# Reshaping a nanobody against a four-helix bundle

The target is a four-helix bundle protein from Flavobacteriales. The site lies on its helices, where small alanines, a proline and larger nonpolar side chains sit beside a few polar residues.

Target sequence: MPTDEKFGLTSQMKRCAISIPSNIAEGAGRNNPKEFIHFLGIASGSCYELETQLILLSELQMKNNQDIMPTLQHLTEIQKMIYKLKSSLTSKGLESKL

Starting nanobody sequence: QVQLQESGGGLVQAGGSLRLSCAASGSISSADIVGWYRQAPGKQREFVAISLLGLAVYAGSVKGRFTISRDNAKNTVYLQMNSLEPEDTAVYYCNVMSSRGFYWGQGTQVTVSA

Here is the predicted structure of the unmutated complex.
């Protein structure tokens, strides 16, 4: 990951990266399936935003693809985990528990 | 299925330190999201710390005093708690979100006396 804090893109990336675990934590702490689904949606949106920003780093030649690829792969896995959990909470209806 | 078992809780004097451990029965990968939550009697469970891809986020009340870490080779998550205060008294739970599911531990009691 780029660690150059001088560019606004790097600051935006940090905010997105922090938002992912923060929203998962917020949702899980509420112990309410509907609220958890909501916060998981926000976390998923932050994953997409960070993915876009990583691709922009490569396109702007601030980092090469080899440097960002492991993080992109991890973001894909996180998205799959979020999707599976949201689907499980939704398909079980309002009786679903965390 | 992943089972999580916390250890390292106990009674400690204010200003003291404890290190909580959370052993997972299955593998923890670098993409897994690990965290710590706590619940005091009569209160809602509250967020303490969470880690993802080497990033850590802390509740404001513990920032600077607590540190989350993990050792994926040992399938273990840690919470280092320094400068403990009576308001840190709670049952502490570890949590893992992985491709296989979303898991909670059984909890470990931390009691901080004045």
């Amino acid at each position: 990951m780029p660690t150059d804090e001088k560019f606004g893109l790097t600051s935006q990336m940090k905010r997105c990266a922090i938002s992912i675990p923060s929203n998962i934590a917020e949702g899980a702490g509420r112990n309410n399936p509907k609220e958890f689904i909501h916060f998981l949606g926000i976390a998923s949106g932050s994953c997409y935003e960070l993915e876009t920003q990583l691709i922009l780093l490569s396109e702007l030649q601030m980092k090469n693809n080899q440097d960002i690829m492991p993080t992109l792969q991890h973001l894909t896995e996180i998205q799959k985990m979020i999707y599976k959990l949201k689907s499980s909470l939704t398909s079980k209806g309002l009786e679903s528990k965390l | 299925q992943v089972q999580l078992q916390e250890s390292g809780g106990g009674l400690v004097q204010a200003g003291g330190s404890l290190r909580l451990s959370c052993a997972a029965s299955g593998s923890i990968s670098s993409a897994d999201i690990v965290g710590w939550y706590r619940q005091a009697p009569g209160k809602q469970r509250e967020f303490v710390a969470i880690s993802l891809l080497g990033l850590a986020v802390y509740a404001g009340s513990v920032k600077g005093r607590f540190t989350i870490s993990r050792d994926n080779a040992k399938n273990t998550v840690y919470l280092q708690m320094n400068s403990l205060e009576p308001e840190d008294t709670a049952v502490y739970y570890c949590n893992v979100m992985s491709s296989r599911g979303f898991y909670w531990g059984q909890g470990t009691q931390v009691t901080v006396s004045a």

All structures and binding outcomes here are computed, and none has been measured. Residues are numbered sequentially along each chain, not by an antibody scheme. Edits are made to the nanobody, and the residues it touches belong to the target. Each variant is built from, and compared with, the best design so far, called the working design.

## 1. Phe102→Gly

Phe102, in the CDR3 loop, rests against the target's Ala28, Phe36 and Leu85. Phe102→Gly is predicted to weaken binding, and the edit is dropped.

The model no longer places the nanobody reliably. Glycine probably leaves this hydrophobic patch uncovered and loosens the loop.

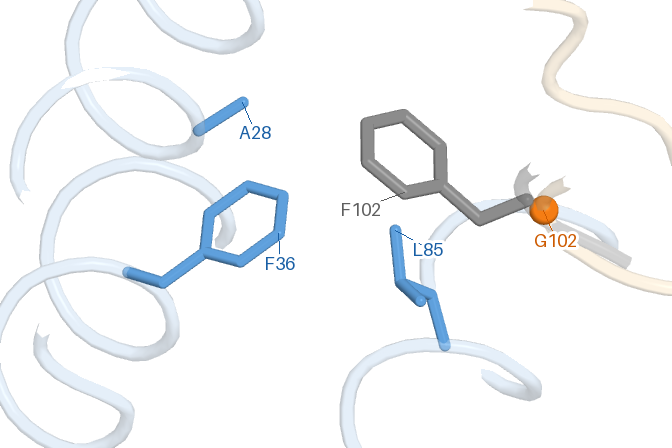
Phe102→Gly beside the target's Ala28, Phe36 and Leu85, with the old side chain gray, the new one orange and target residues blue. Dashes in these pictures mark polar contacts in a single prediction; the discussion ignores those that don't recur across predictions.

## 2. Ile33→Val

Ile33, in CDR1, lies against the target's Met81. In predicted binding, Ile33→Val is neither a gain nor a loss, so isoleucine stays.

The shorter valine makes no steady contact. The binder's Arg45 also loses a hydrogen bond, and its Met97 leaves the target's Ile82 and Leu85. These contacts appear dispensable here.

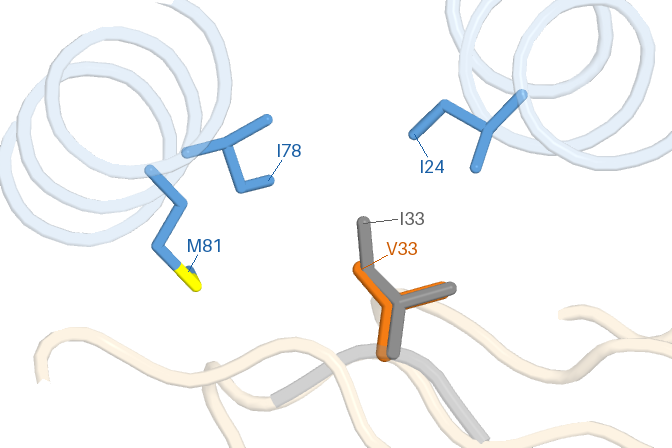
Ile33→Val with the target's Ile24, Ile78 and Met81.

## 3. Ile50→Met

Ile50, in CDR2, sits against the target's Pro21, Ile24 and Ala25. Following Ile50→Met, the nanobody is expected to bind more weakly, and the edit is discarded.

No dependable binding geometry emerges. Both residues are hydrophobic, so shape probably matters: compact, branched isoleucine may fit where long, flexible methionine does not.

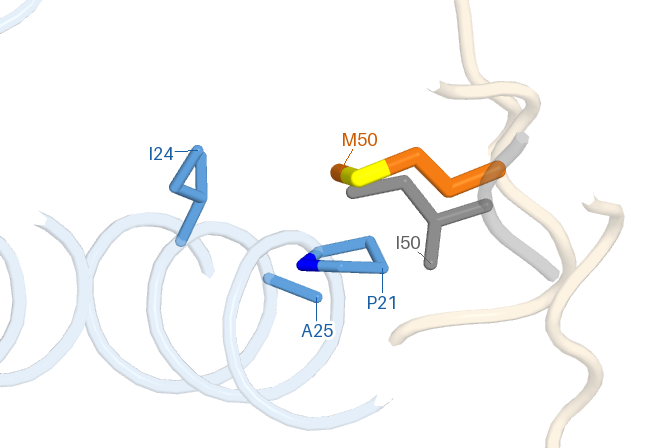
Ile50→Met with the target's Pro21, Ile24 and Ala25.

## 4. Val57→Arg

Val57, in CDR2, only grazes the target's Ile18, Pro21 and Ser22. For the Val57→Arg variant, the modelled interface binds better, and this becomes the working design.

Arginine lies along Ser22 and hydrogen-bonds to it. Reaching this polar partner plausibly outweighs the contact lost between the binder's Tyr37 and the target's Ala25.

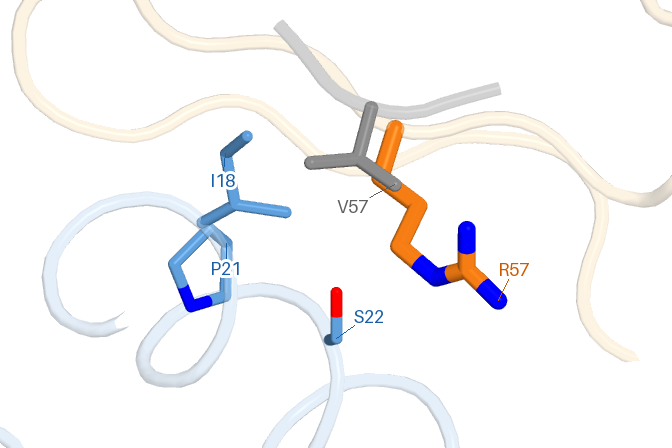
Val57→Arg with the target's Ile18, Pro21 and Ser22.

## 5. Leu53→Trp

Leu53, in CDR2, leans on the target's His74. Following Leu53→Trp, the target is predicted to be bound better than by the working design, and tryptophan is kept.

The indole spreads across the target's Leu50, His74, Leu75 and Ile78 and hydrogen-bonds to His74. A broad ring carrying a polar NH seems well suited to this mixed surface.

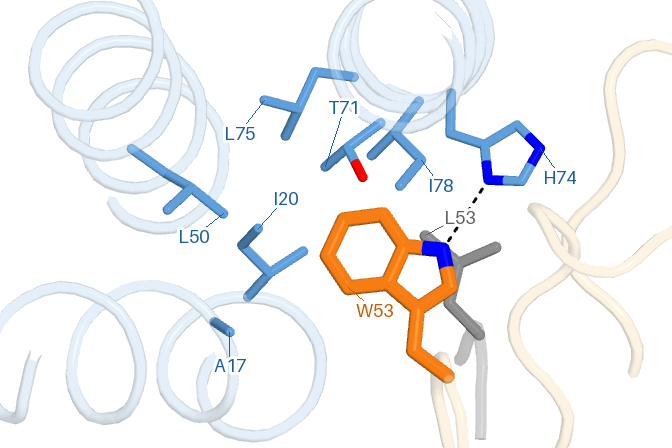
Leu53→Trp with target residues including Leu50, His74, Leu75 and Ile78.

## 6. Leu55→Ile/Ser98→Val/Arg100→Glu

Leu55, in CDR2, contacts the target's Ala17, while Ser98 and Arg100, in CDR3, brush Met81 and Lys84 respectively. Together the edits weaken predicted binding and are not retained.

Each new residue touches the same partner about as much as before, so the contacts do not explain the decline.

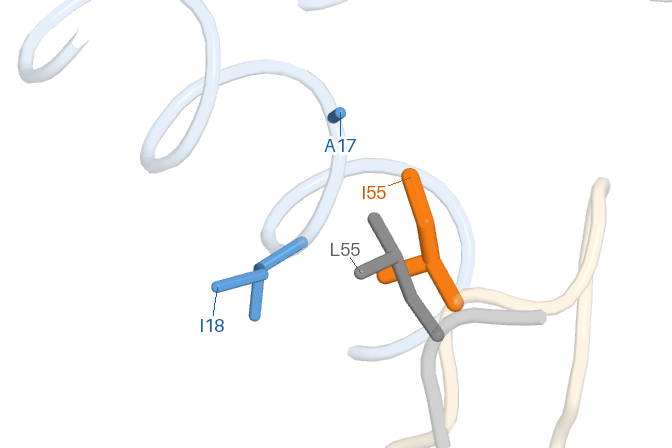
Leu55→Ile with the target's Ala17 and Ile18.

## 7. Asp32→Ser/Leu52→Met/Arg57→Asn

Asp32, in CDR1, skims the target's Met81, and Leu52, in CDR2, covers Ile20, Pro21 and Ile78. Arg57 touches Ser22 only lightly in this comparison. In computed binding, the variant is about level with the working design, which stands.

Met52 adds the target's Ala17, and Asn57 meets Ile18 and hydrogen-bonds to Ser22. However, Ser32 has no steady partner, and the binder's Trp53 loses its hydrogen bond. Gains and losses may cancel.

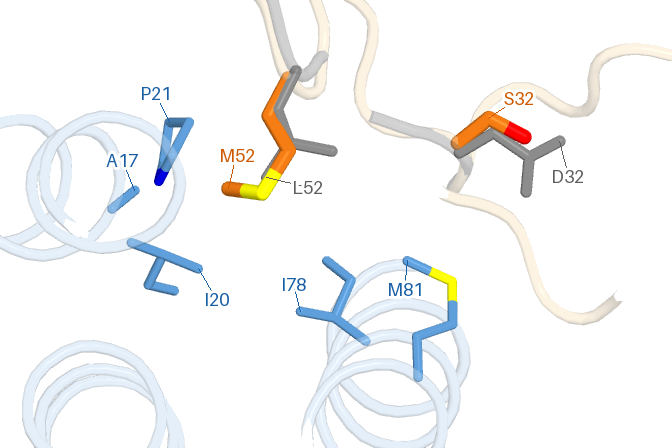
Leu52→Met and Asp32→Ser with the target's Ala17, Ile20, Pro21, Ile78 and Met81.

## 8. Leu52→Trp

Leu52 bridges the target's Ile20, Pro21 and Ile78. Following Leu52→Trp, the nanobody is predicted to bind more weakly, so leucine remains.

Tryptophan gains Ala17 but gives up Ile78. Despite new contacts elsewhere, the binder's Ile50 loses Ile24, and its Trp53 loses both Ile78 and the hydrogen bond to His74. In this setting, the larger ring seems to disturb its neighbors.

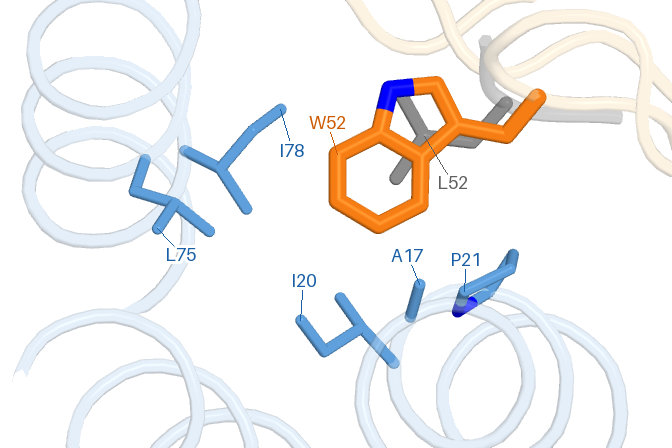
Leu52→Trp with the target's Ala17, Ile20, Pro21, Leu75 and Ile78.

## 9. Leu52→Met/Leu55→Phe/Ala56→Gly/Ser98→Gly

Leu52 covers the target's Ile20, Pro21 and Ile78, and Leu55 meets Ala17. Ala56 has no steady partner, and Ser98 grazes Met81. For this variant, the modelled interface binds worse, and the edits are set aside.

Met52 preserves leucine's contacts, but Phe55 loses Ala17. That loss, or extra flexibility from the glycines, could be responsible.

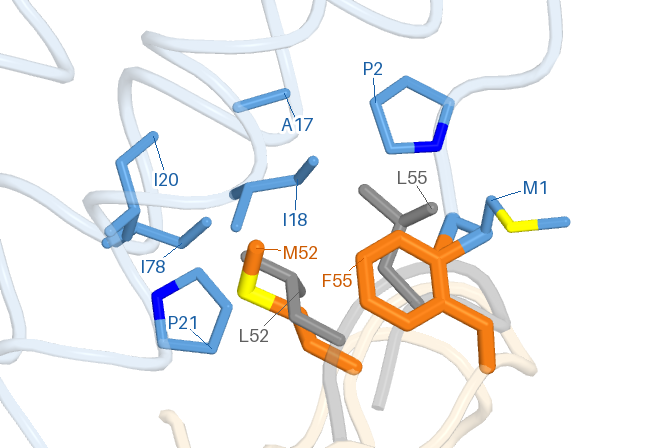
Leu52→Met and Leu55→Phe with target residues including Ala17, Ile20, Pro21 and Ile78.

## 10. Asp32→Leu/Leu55→Ile/Ser98→Gly

Asp32 and Ser98 lie at the fringe of the target's Met81, and Leu55 rests on Ala17. Following these edits, the target is expected to be bound far worse than by the working design, which is unchanged.

Leu32 now meets Glu77 and Met81, but Ile55 only skims Ala17. The binder's Ala31 loses His74, and its Met97 loses Ile82 and Leu85. Similar Met97 losses were tolerated in variant 2, so they are unlikely to be the whole explanation.

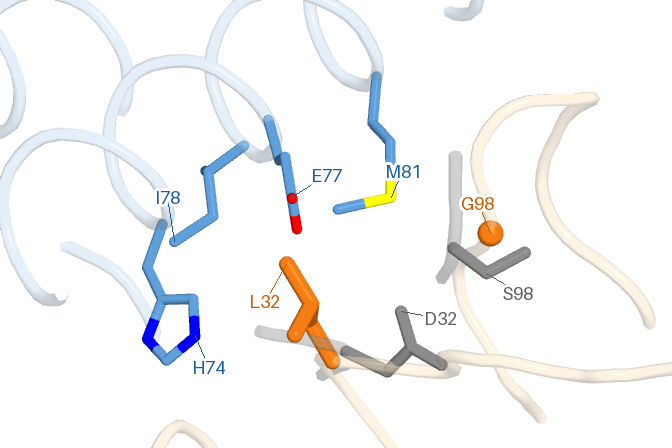
Asp32→Leu and Ser98→Gly with the target's His74, Glu77, Ile78 and Met81.

## 11. Ile28→Leu/Gly54→Arg/Leu55→Ile

Ile28, in CDR1, and Gly54, in CDR2, make no steady target contact, while Leu55 touches Ala17. The combination improves predicted binding and becomes the working design.

Leu28 and Arg54 still lack steady partners, whereas Ile55 reaches both Ala17 and Ile18. That wider contact may help, but Ile55 also appeared in variants 6 and 10, and no single edit can be credited.

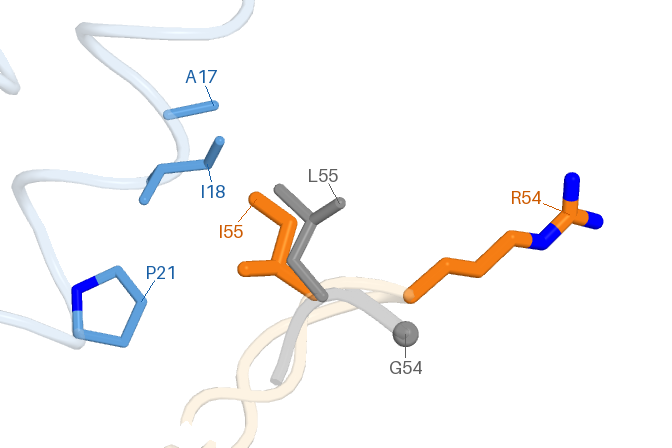
Leu55→Ile and Gly54→Arg with the target's Ala17, Ile18 and Pro21.

## 12. Ile33→Thr/Leu52→Trp/Ser98→Val/Arg100→Glu

Ile33 now brushes the target's Ile24 and Ile78, and Leu52 covers Ile20, Pro21 and Ile78. Ser98 grazes Met81, and Arg100 makes a backbone hydrogen bond with Lys84. In predicted binding, this variant improves on the working design, and all four edits carry forward.

Trp52 keeps leucine's partners and adds His74, while the other new residues preserve their predecessors' contacts. Elsewhere in the binder, Ile55 gains Pro21, Met97 gains Ile78, and Tyr37 hydrogen-bonds to the Ala25 backbone. Trp53 leaves the target's Leu50 and Leu75 but retains its bond to His74.

Tryptophan at 52 fared worse in variant 8, so its value appears to depend on its surroundings. The smaller Thr33 may make room, although no variant isolates this.

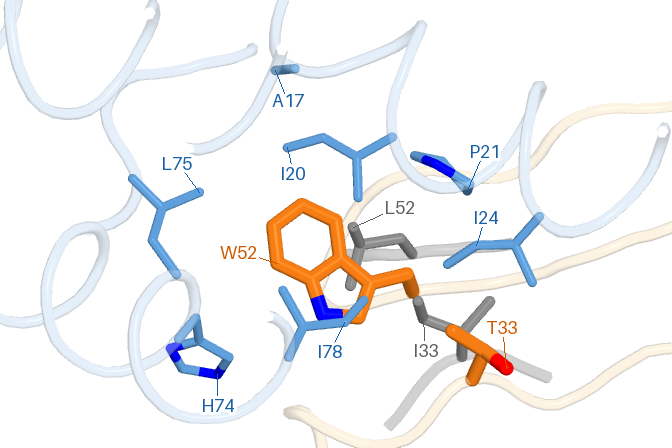
Leu52→Trp and Ile33→Thr with target residues including Ile20, Pro21, Ile24, His74 and Ile78.

## 13. Ile50→Gly/Trp53→His/Arg54→Ser/Glu100→Tyr

Ile50 covers the target's Pro21, Ile24 and Ala25, and Trp53 lies against Thr71 and His74, hydrogen-bonding to the latter. Arg54 has no steady partner, and Glu100 keeps the backbone bond with Lys84. Following these edits, the nanobody is predicted to bind far more weakly, and none is kept.

Its placement becomes uncertain. Removing bulk at both 50 and 53 is a plausible cause, though the effects cannot be separated.

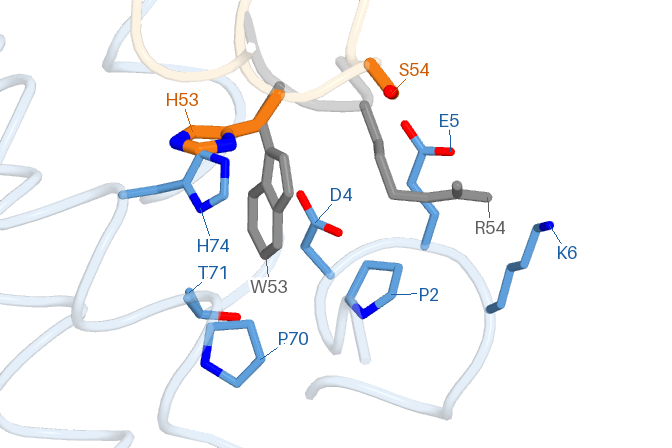
Trp53→His and Arg54→Ser, laid onto the earlier design's pose, with target residues including Pro70, Thr71 and His74.

## 14. Gly101→Val

Gly101, in CDR3, makes only glancing contact with the target's Lys84. For the Gly101→Val variant, the modelled interface binds far worse, so glycine stays.

The model finds no convincing arrangement. Branched valine may crowd the target or forbid a backbone turn that positions the binder's Phe102.

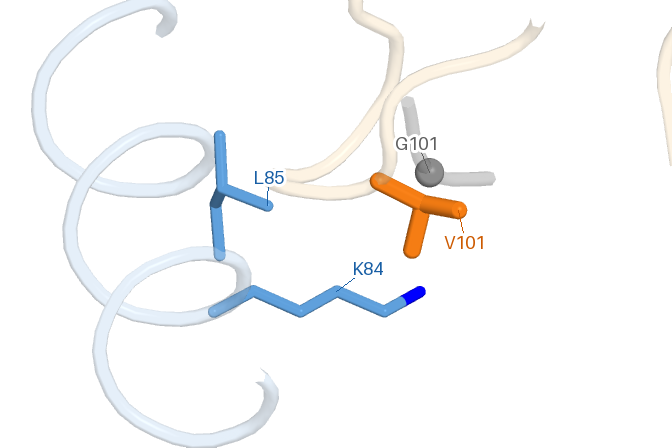
Gly101→Val, laid onto the earlier design's pose, with the target's Lys84 and Leu85.

## 15. Trp53→Thr/Arg54→Lys/Ile55→His

Trp53 engages the target's Thr71 and His74, Arg54 has no steady contact, and Ile55 covers Ala17 and Pro21. Following these edits, the target is expected to be bound far worse than by the working design, and the variant is discarded.

No reliable complex is predicted. Threonine cannot match the indole's reach, and histidine brings polarity to a nonpolar patch; either could contribute.

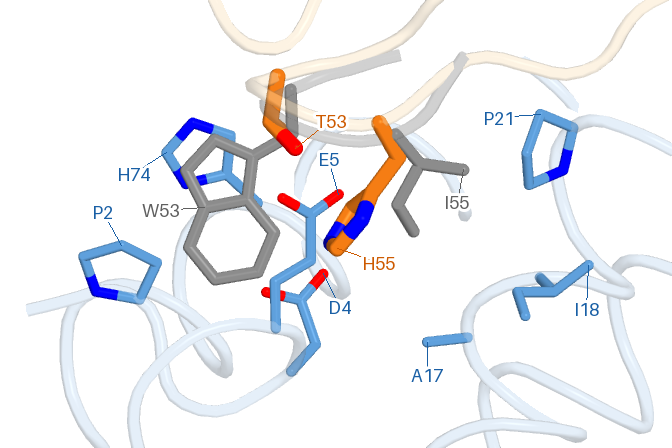
Ile55→His and Trp53→Thr, laid onto the earlier design's pose, with target residues including Ala17, Pro21 and His74.

## 16. Ser30→Asn/Ile55→His/Phe102→Glu

Ser30, in CDR1, hydrogen-bonds to the target's His74. Ile55 covers Ala17 and Pro21, and Phe102 covers Ala28, Phe36 and Leu85. These edits greatly weaken predicted binding and are dropped.

The nanobody's position is again unresolved. Burying glutamate's charge in a hydrophobic patch would be costly, consistent with variant 1, but the other edits may share responsibility.

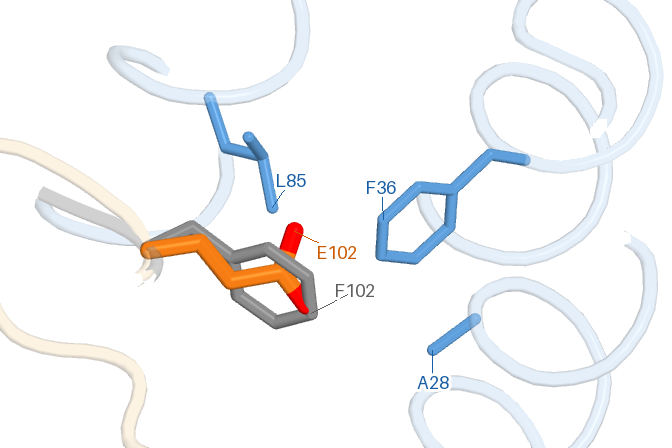
Phe102→Glu, laid onto the earlier design's pose, with the target's Ala28, Phe36 and Leu85.

## What the target wants from a binder

The best design is variant 12, which is predicted to bind far better than the start, with a confidently modelled interface. It carries Ile28→Leu/Ile33→Thr/Leu52→Trp/Leu53→Trp/Gly54→Arg/Leu55→Ile/Val57→Arg/Ser98→Val/Arg100→Glu.

Final nanobody sequence: QVQLQESGGGLVQAGGSLRLSCAASGSLSSADTVGWYRQAPGKQREFVAISWWRIARYAGSVKGRFTISRDNAKNTVYLQMNSLEPEDTAVYYCNVMVSEGFYWGQGTQVTVSA

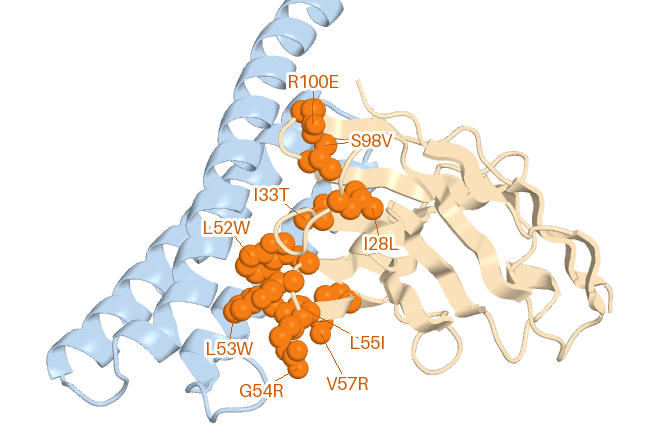
The whole final complex, with the target pale blue, the binder pale orange and side chains that differ from the start as orange spheres.

The predictions favor fitted hydrophobic side chains: isoleucine at binder position 50 over the target's Pro21, Ile24 and Ala25, phenylalanine at 102 over Ala28, Phe36 and Leu85, and an aliphatic residue at 55 beside Ala17. Position 52 covers Ile20, Pro21 and Ile78, with tryptophan favored only alongside other edits.

They also favor hydrogen-bonding side chains beside the target's polar residues, notably tryptophan at 53 for His74 and arginine at 57 for Ser22. The binder's framework residues Tyr37, Arg45 and Phe47, along with Met97, add modelled contacts but were never varied.

The predictions disfavor removing the ring at 102, replacing Ile50 even with methionine, and putting valine in place of Gly101. Combinations that shrink Trp53 or place histidine at 55 also fare poorly.